Side-chain substitutions in a minibinder against a DUF4176 domain-containing protein

A surface that combines an open strand edge with nonpolar side chains, amides and lysines poses a mixed chemical problem: a partner has to cover the greasy groups while compensating the polar ones for any water it displaces. Such a site lies on the target considered here, a DUF4176 domain-containing protein from Bacillota. All structures and binding outcomes described below are computed, and none has been measured in an assay.

The target sequence is: MNVLPLGSVIRLKDGEQKIMIISRVPLYNNEGTIGYFDYAGCLYPQGQNSQMTYFFNHEDIEEIYFTGYVDEMEKEFLKQYELQKDKIKYPKLKIKAD

The starting design, an 82-residue minibinder, is: MERRVIYVEGNRFDLILERLPYALDIYAYVEKDGSSFLFTARIDKDGNKYKMHLGVKNFDFEIFLEMQDQFVEVVERIKAEQ

Predicted complex (target, then binder):
């Protein structure tokens, strides 16, 4: 299912740091290959800074501490993402694909 | 801070460029067909990172994907100038 809304606070597998989700479908250019992840996030409670942004997928999440705000606009985003995710022209990247 | 305008496929991207000692940050605003989007990217020596922030107007996911792809082109043009 379930792409998390913005503002959700999670922890990654094998990690101890809390991360707040600040973006969905972010792109990453890995040595000339552009791909996407489900999420980008920043450290919680520090917030966004220009030096530390975490890119990860839903399957990389170990624990969800807080699920963010969902309104009708967020519901529409999720509906369209599920219907049209195969139209994303870039491959989905994996966190351990270094 | 530097302000720029770049067009891709007739769509106007309004940009703010912020040059740092170790990176170039790009903030972009674009509107299309009633949808609006804010995109950010960072160019540094290790690669490009792109983040998207949805706008406040009507959301259309197909337009979002189109504008995201065009934003990649914007970033590549700016990167080529460096």
């Amino acid at each position: 299912m379930n792409v998390l809304p913005l503002g959700s606070v999670i922890r990654l597998k094998d990690g101890e740091q809390k991360i707040m989700i600040i973006s969905r479908v972010p792109l990453y250019n890995n040595e000339g290959t552009i791909g996407y992840f489900d999420y980008a996030g920043c450290l919680y409670p520090q917030g966004q800074n220009s030096q530390m942004t975490y890119f990860f997928n839903h399957e990389d999440i170990e624990e969800i501490y807080f699920t963010g705000y969902v309104d009708e606009m967020e519901k529409e985003f999720l509906k369209q993402y599920e219907l049209q995710k195969d139209k994303i022209k870039y491959p989905k990247l994996k966190i351990k694909a270094d | 801070m530097e302000r720029r305008v770049i067009y891709v496929e007739g769509n106007r991207f309004d940009l703010i460029l912020e040059r740092l000692p170790y990176a170039l940050d790009i903030y972009a605003y674009v509107e299309k067909d009633g949808s609006s989007f804010l995109f950010t990217a960072r160019i540094d020596k290790d690669g490009n990172k792109y983040k998207m922030h949805l706008g406040v107007k009507n959301f259309d996911f197909e337009i979002f994907l189109e504008m995201q792809d065009q934003f990649v082109e914007v970033v590549e043009r700016i990167k080529a100038e460096q």

In the starting model, the binder's fifth strand makes backbone hydrogen bonds along the target's Ser23, Leu27 and Asn29, while its first helix lies against target residues between Phe77 and Tyr90. Each variant makes one substitution in the best design so far, called the current lead, and is compared with it.

Benchmarked against the starting design, the glutamate 62 to tyrosine variant ranks far lower for predicted binding. Glu62 sits in the binder's helix and only grazes the target's Gln84 and Lys87, yet with tyrosine there the complex cannot be modelled reliably. Such light contacts do not explain so large a loss, and the substitution is set aside.

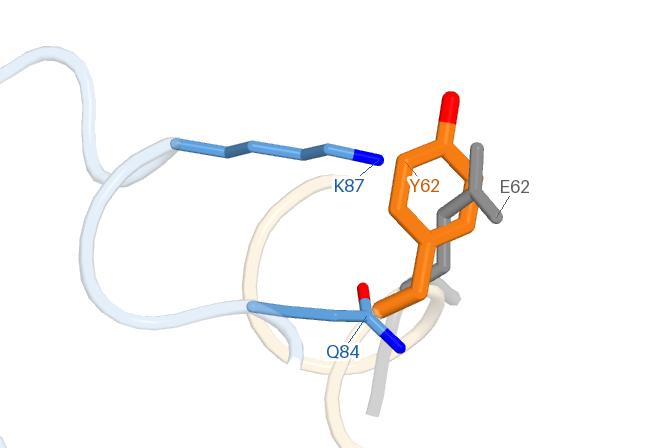
Glutamate 62 to tyrosine, with the old side chain in gray, the new one in orange and the target's Gln84 and Lys87 in blue. The close-ups each come from a single predicted structure, whose polar contacts are dashed; the text goes by what most predictions agree on, which may be fewer bonds.

Change glutamate 62 to phenylalanine and the design ends up a much weaker binder in the prediction. Again, no dependable placement on the target emerges. Phenylalanine lacks tyrosine's hydroxyl, so the bulky aromatic ring they share is the likelier difficulty. The starting design remains the current lead.

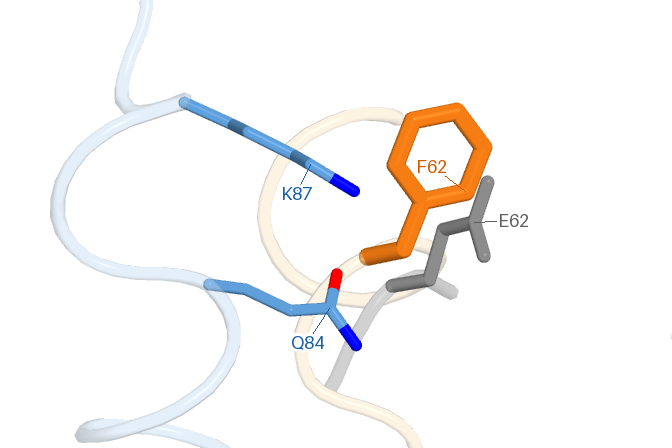
Glutamate 62 to phenylalanine, shown with the target's Gln84 and Lys87.

The lysine 51 to isoleucine variant, modelled in complex with the target, appears to be a stronger binder. Lys51, on the fifth strand, rests against the target's Ala40 and hydrogen bonds to Thr53. Isoleucine only brushes the target's Ser23, Thr53 and Phe55, although the binder's Val72 now meets the target's Ile34. Since the direct contacts become lighter, the benefit may come from placing a nonpolar, beta-branched residue in a strand, a conformation that such residues favor. This variant becomes the current lead.

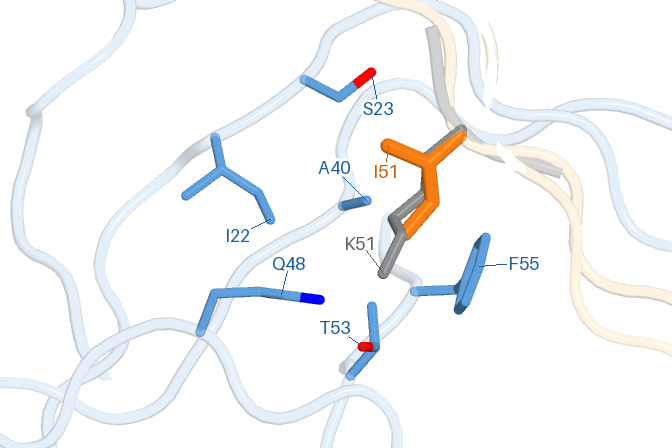
Lysine 51 to isoleucine, among the target's Ile22, Ser23, Ala40, Gln48, Thr53 and Phe55.

Compared with the current lead, the isoleucine 51 to serine variant ranks far lower for computed binding. Serine makes glancing contact with the same target residues and with Leu27, while the binder's Val72 parts from the target's Ile34. A small polar side chain plausibly gives up both the hydrophobic bulk and the strand preference of isoleucine.

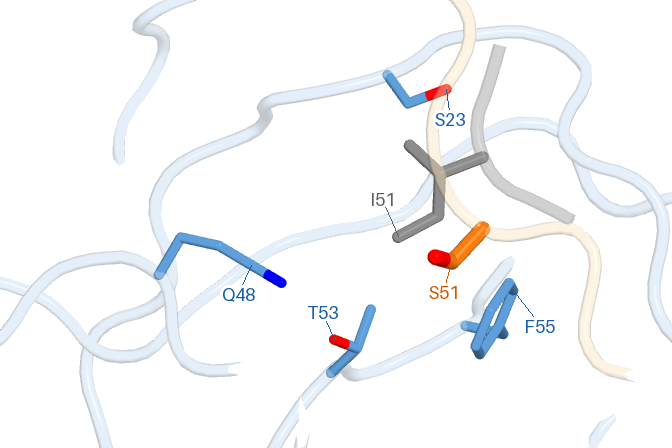
Isoleucine 51 to serine, with the target's Ser23, Gln48, Thr53 and Phe55.

Switch isoleucine 51 to asparagine and the binder is predicted to hold more weakly. Asparagine does settle against the target's Leu27, and the binder's Arg42 takes over from Tyr22 in touching the target's Gln51, but the contact between binder Val72 and target Ile34 again disappears. Lysine, serine and asparagine all trail isoleucine, which suggests that nonpolar character or branching matters at this position. Ile51 is kept.

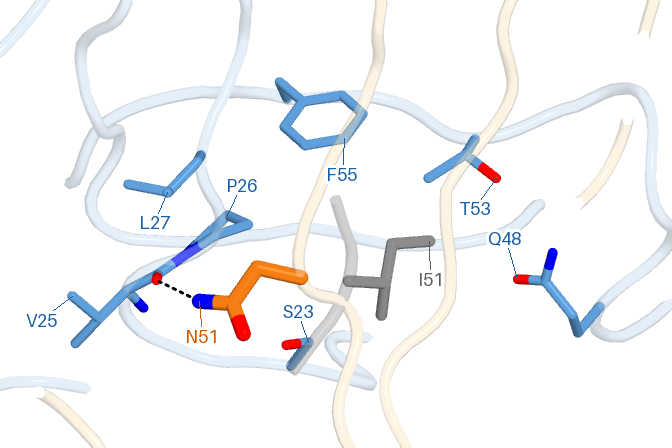
Isoleucine 51 to asparagine, with target residues including Ser23, Leu27, Thr53 and Phe55.

Modelled with the target, the aspartate 69 to leucine variant looks a much weaker binder. Asp69, in the binder's helix, lies against the target's Lys89, forms a salt bridge with it and hydrogen bonds to Tyr90. Leucine has a similar branched shape but can supply neither polar interaction, and the variant has no reliably defined bound arrangement. The carboxylate probably helps fix the helix against this target loop, and it stays in the design.

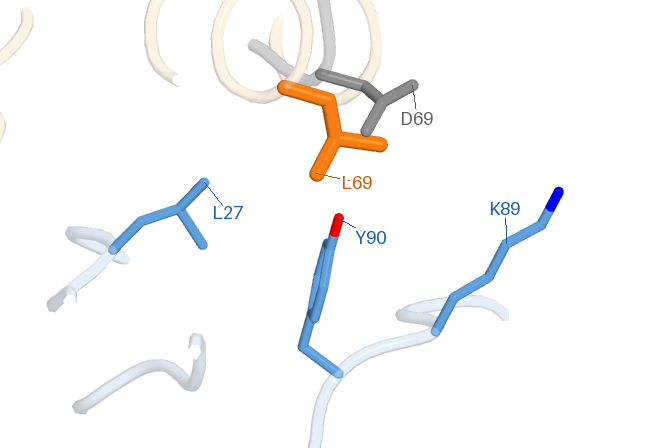
Aspartate 69 to leucine, shown with the target's Leu27, Lys89 and Tyr90.

Set against the current lead, the phenylalanine 64 to leucine variant ranks lower for predicted binding. Phe64 extends from the binder's helix to the target's Val25, whereas leucine keeps no lasting contact with the target. Both are hydrophobic, so the difference seems to lie in the reach and breadth of the ring. Phe64 is retained.

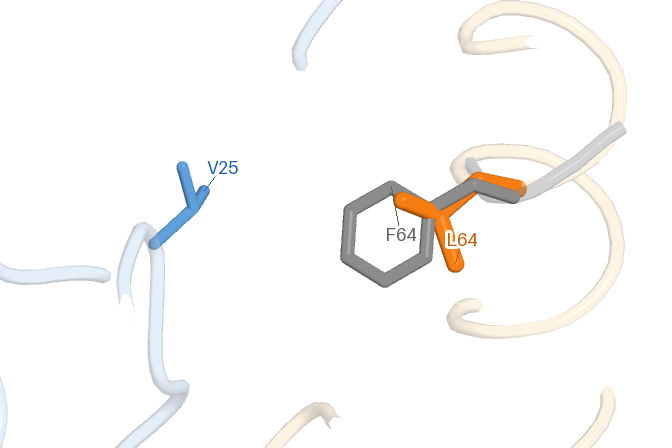
Phenylalanine 64 to leucine, shown with the target's Val25.

Change lysine 49 to tryptophan and the design ends up a far stronger binder by computation. Lys49, on the fifth strand, lies against the target's Tyr28 and Phe55. Tryptophan instead covers the target's Leu27, Asn29 and Ile34 and pairs backbone to backbone with Asn29. Next to it, the binder's Asn48 comes to rest on the target's Asn30 and hydrogen bonds to that residue and to the backbone of Glu31. The binder's Tyr22 and Val72 give up their respective contacts with the target's Gln51 and Ile34.

The broad indole plausibly shields the leucine and isoleucine from water better than a flexible, charged chain could. In the starting model it is the binder's Asn48 that pairs with Asn29, so a shift in strand alignment may also contribute. The variant, carrying both Trp49 and Ile51, becomes the current lead.

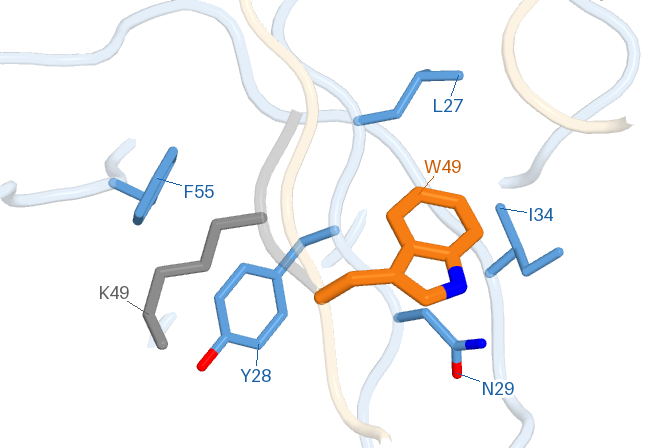
Lysine 49 to tryptophan, with the target's Leu27, Tyr28, Asn29, Ile34 and Phe55.

In the modelled complex, the phenylalanine 61 to glutamine variant is seemingly a weaker binder. Phe61, in the binder's helix, nestles among the target's Val25, Phe77, Gln80, Tyr81 and Gln84. Glutamine keeps Gln80, Tyr81 and Gln84 and adds a backbone hydrogen bond to Gln80, but loses the nonpolar Val25 and Phe77. The binder's Phe64 also leaves Val25. The new hydrogen bond apparently does not repay the lost hydrophobic packing, and Phe61 stays.

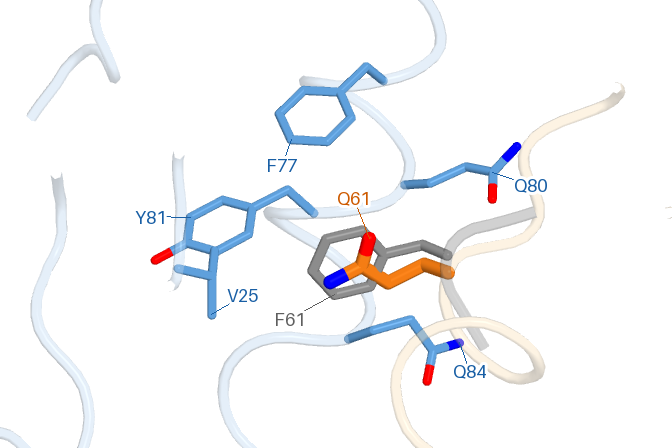
Phenylalanine 61 to glutamine, among the target's Val25, Phe77, Gln80, Tyr81 and Gln84.

Benchmarked against the current lead, the valine 56 to tyrosine variant ranks higher for predicted binding. Val56, further along the fifth strand, has no persistent contact with the target, while tyrosine reaches Met73 and Phe77 on the target's helix. Methionine and phenylalanine are both good partners for an aromatic ring, which may account for the gain. Nearby, the backbones of the binder's Phe59 and Phe61 form hydrogen bonds to the target's Gln80, and Phe61 exchanges the target's Phe77 for Lys85. The binder's Asp69 sits less closely on the target's Lys89 but keeps the salt bridge. Tyr56 is carried forward with Trp49 and Ile51.

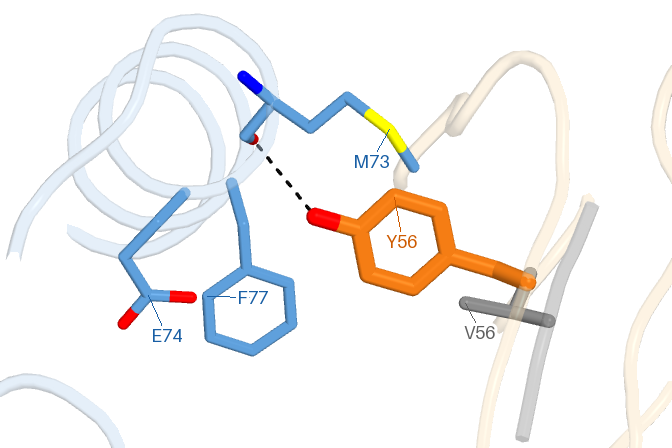
Valine 56 to tyrosine, with the target's Met73, Glu74 and Phe77.

Switch aspartate 60 to serine and the design is expected to bind much like the current lead. Asp60, in the loop before the binder's helix, only skims the target's Gln80, and serine has no regular partner. The backbone hydrogen bonds from the binder's Phe59 and Phe61 to Gln80 lapse, as does the contact of Phe61 with the target's Lys85, while binder Asp69 closes onto target Lys89 again. These arrangements seem about equivalent, and the substitution is not adopted.

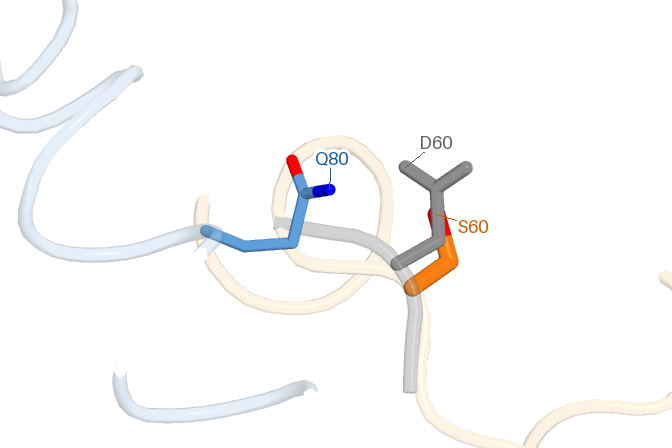
Aspartate 60 to serine, shown with the target's Gln80.

The asparagine 48 to serine variant, modelled with the target, seems no different as a binder. At this position on the fifth strand, serine still touches the target's Asn30 but lacks asparagine's hydrogen bonds to Asn30 and the Glu31 backbone. Those bonds may be worth little because water can satisfy the same groups. The current lead is unchanged.

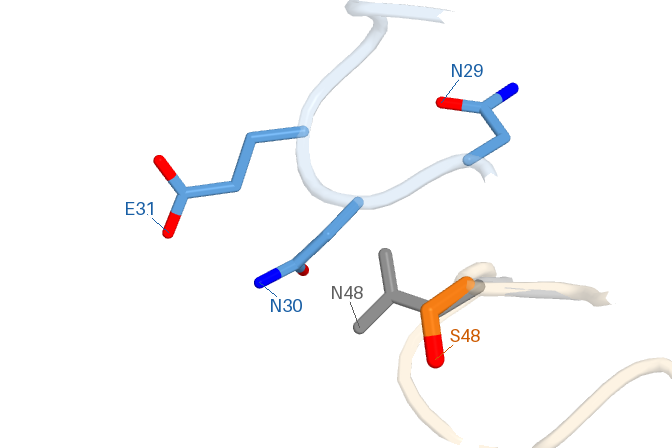
Asparagine 48 to serine, with the target's Asn29, Asn30 and Glu31.

Compared with the current lead, the glutamate 62 to glutamine variant ranks about equally for computed binding. In the current lead, Glu62 lies along the target's Lys87 and forms a salt bridge with it, whereas glutamine only grazes Gln84 and Lys87. The surrounding contacts shift just as they do with serine at position 60. The charge thus appears dispensable, which fits the idea that tyrosine and phenylalanine suffer from their rings, although those substitutions were made in the starting design. Glu62 remains.

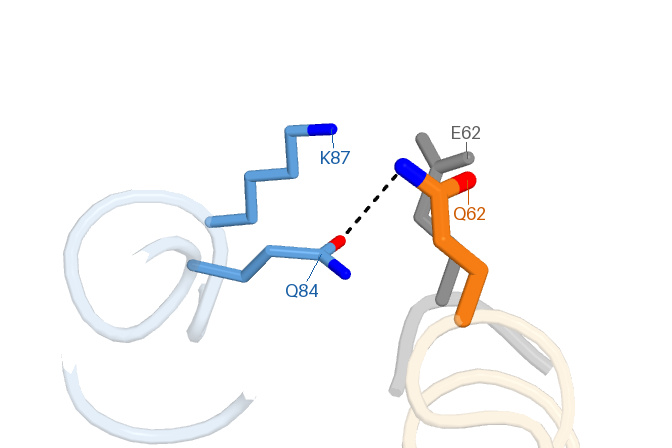
Glutamate 62 to glutamine, shown with the target's Gln84 and Lys87.

Change tryptophan 49 to tyrosine and predicted binding ends up about level with the current lead. Tyrosine preserves the backbone pairing and packing with the target's Asn29 and adds a hydrogen bond to it. It no longer covers the target's Leu27 or Ile34, but the binder's Val72 returns to Ile34; further off, binder Phe61 loses its packing against target Gln80. Either aromatic residue seems able to support this strand pairing, and Trp49 is kept.

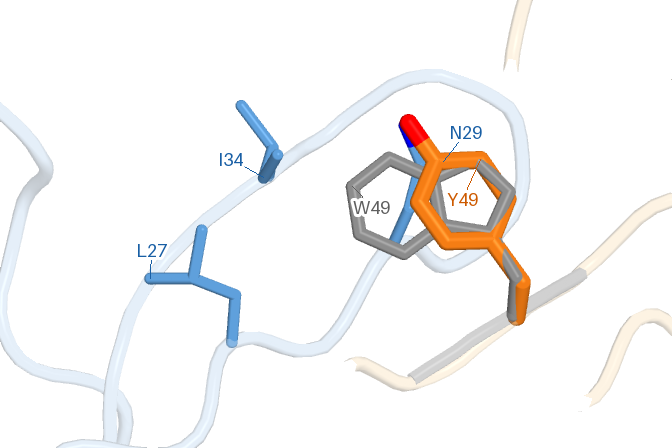
Tryptophan 49 to tyrosine, with the target's Leu27, Asn29 and Ile34.

Modelled in the complex, the tyrosine 22 to aspartate variant appears to bind about as well as the current lead. Tyr22, in a binder loop, touches the target's Ser50 and hydrogen bonds to it, while aspartate holds no consistent contact. The interaction presumably adds little, and the current lead stands.

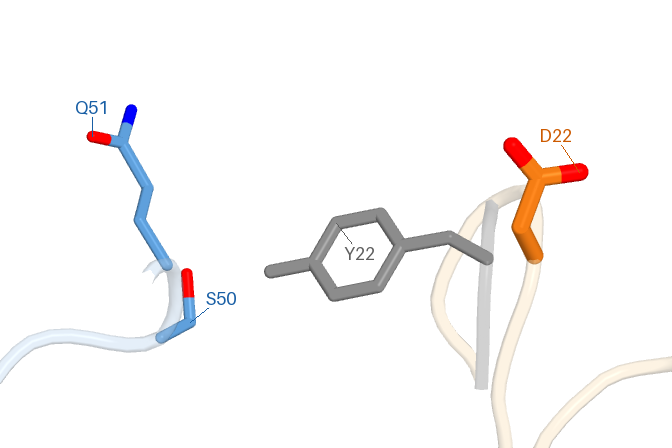
Tyrosine 22 to aspartate, shown with the target's Ser50 and Gln51.

Set against the current lead, the tyrosine 22 to serine variant ranks about the same for predicted binding. Serine likewise lets go of the target's Ser50. Aromatic, acidic and small neutral residues perform alike here, suggesting that this loop position is peripheral, and the substitution is not carried forward.

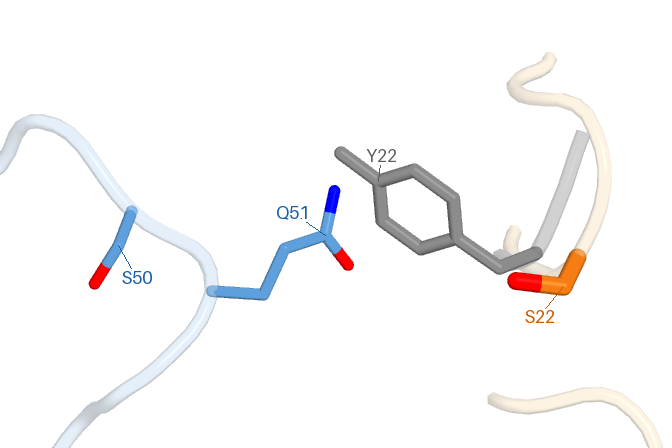
Tyrosine 22 to serine, shown with the target's Ser50 and Gln51.

The best design overall combines lysine 49 to tryptophan, lysine 51 to isoleucine and valine 56 to tyrosine. It ranks far above the starting design for predicted binding, and its interface is modelled with confidence.

Its sequence is: MERRVIYVEGNRFDLILERLPYALDIYAYVEKDGSSFLFTARIDKDGNWYIMHLGYKNFDFEIFLEMQDQFVEVVERIKAEQ

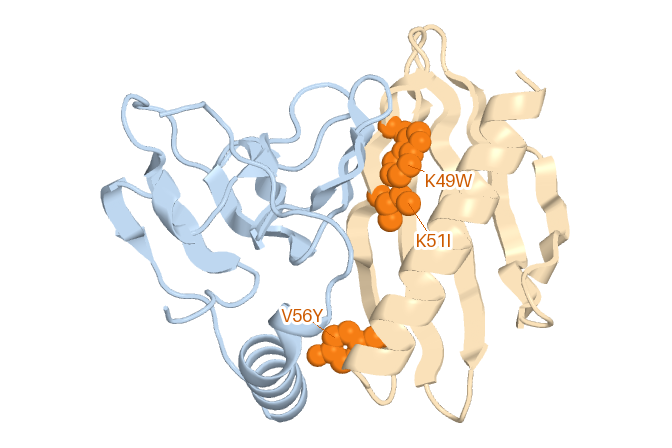
The whole final complex, with the target in pale blue, the binder in pale orange and the side chains that differ from the start as orange spheres.

Against this target, the predictions favor a binder strand that pairs with the target's Leu27 and Asn29 and carries substantial nonpolar side chains. On the binder, that means tryptophan or tyrosine at 49, isoleucine at 51, and tyrosine at 56 to reach the target's Met73 and Phe77. In the binder's helix, they favor phenylalanine at 61 against the target's helix, phenylalanine at 64 against its Val25, and aspartate at 69 facing its Lys89 and Tyr90. Binder positions 22, 48 and 60 tolerate the small polar replacements tried, and 62 accepts glutamate or glutamine. The predictions argue against lysine at 49, polar or charged residues at 51, glutamine at 61, an aromatic ring at 62, and leucine in place of either the ring at 64 or the carboxylate at 69.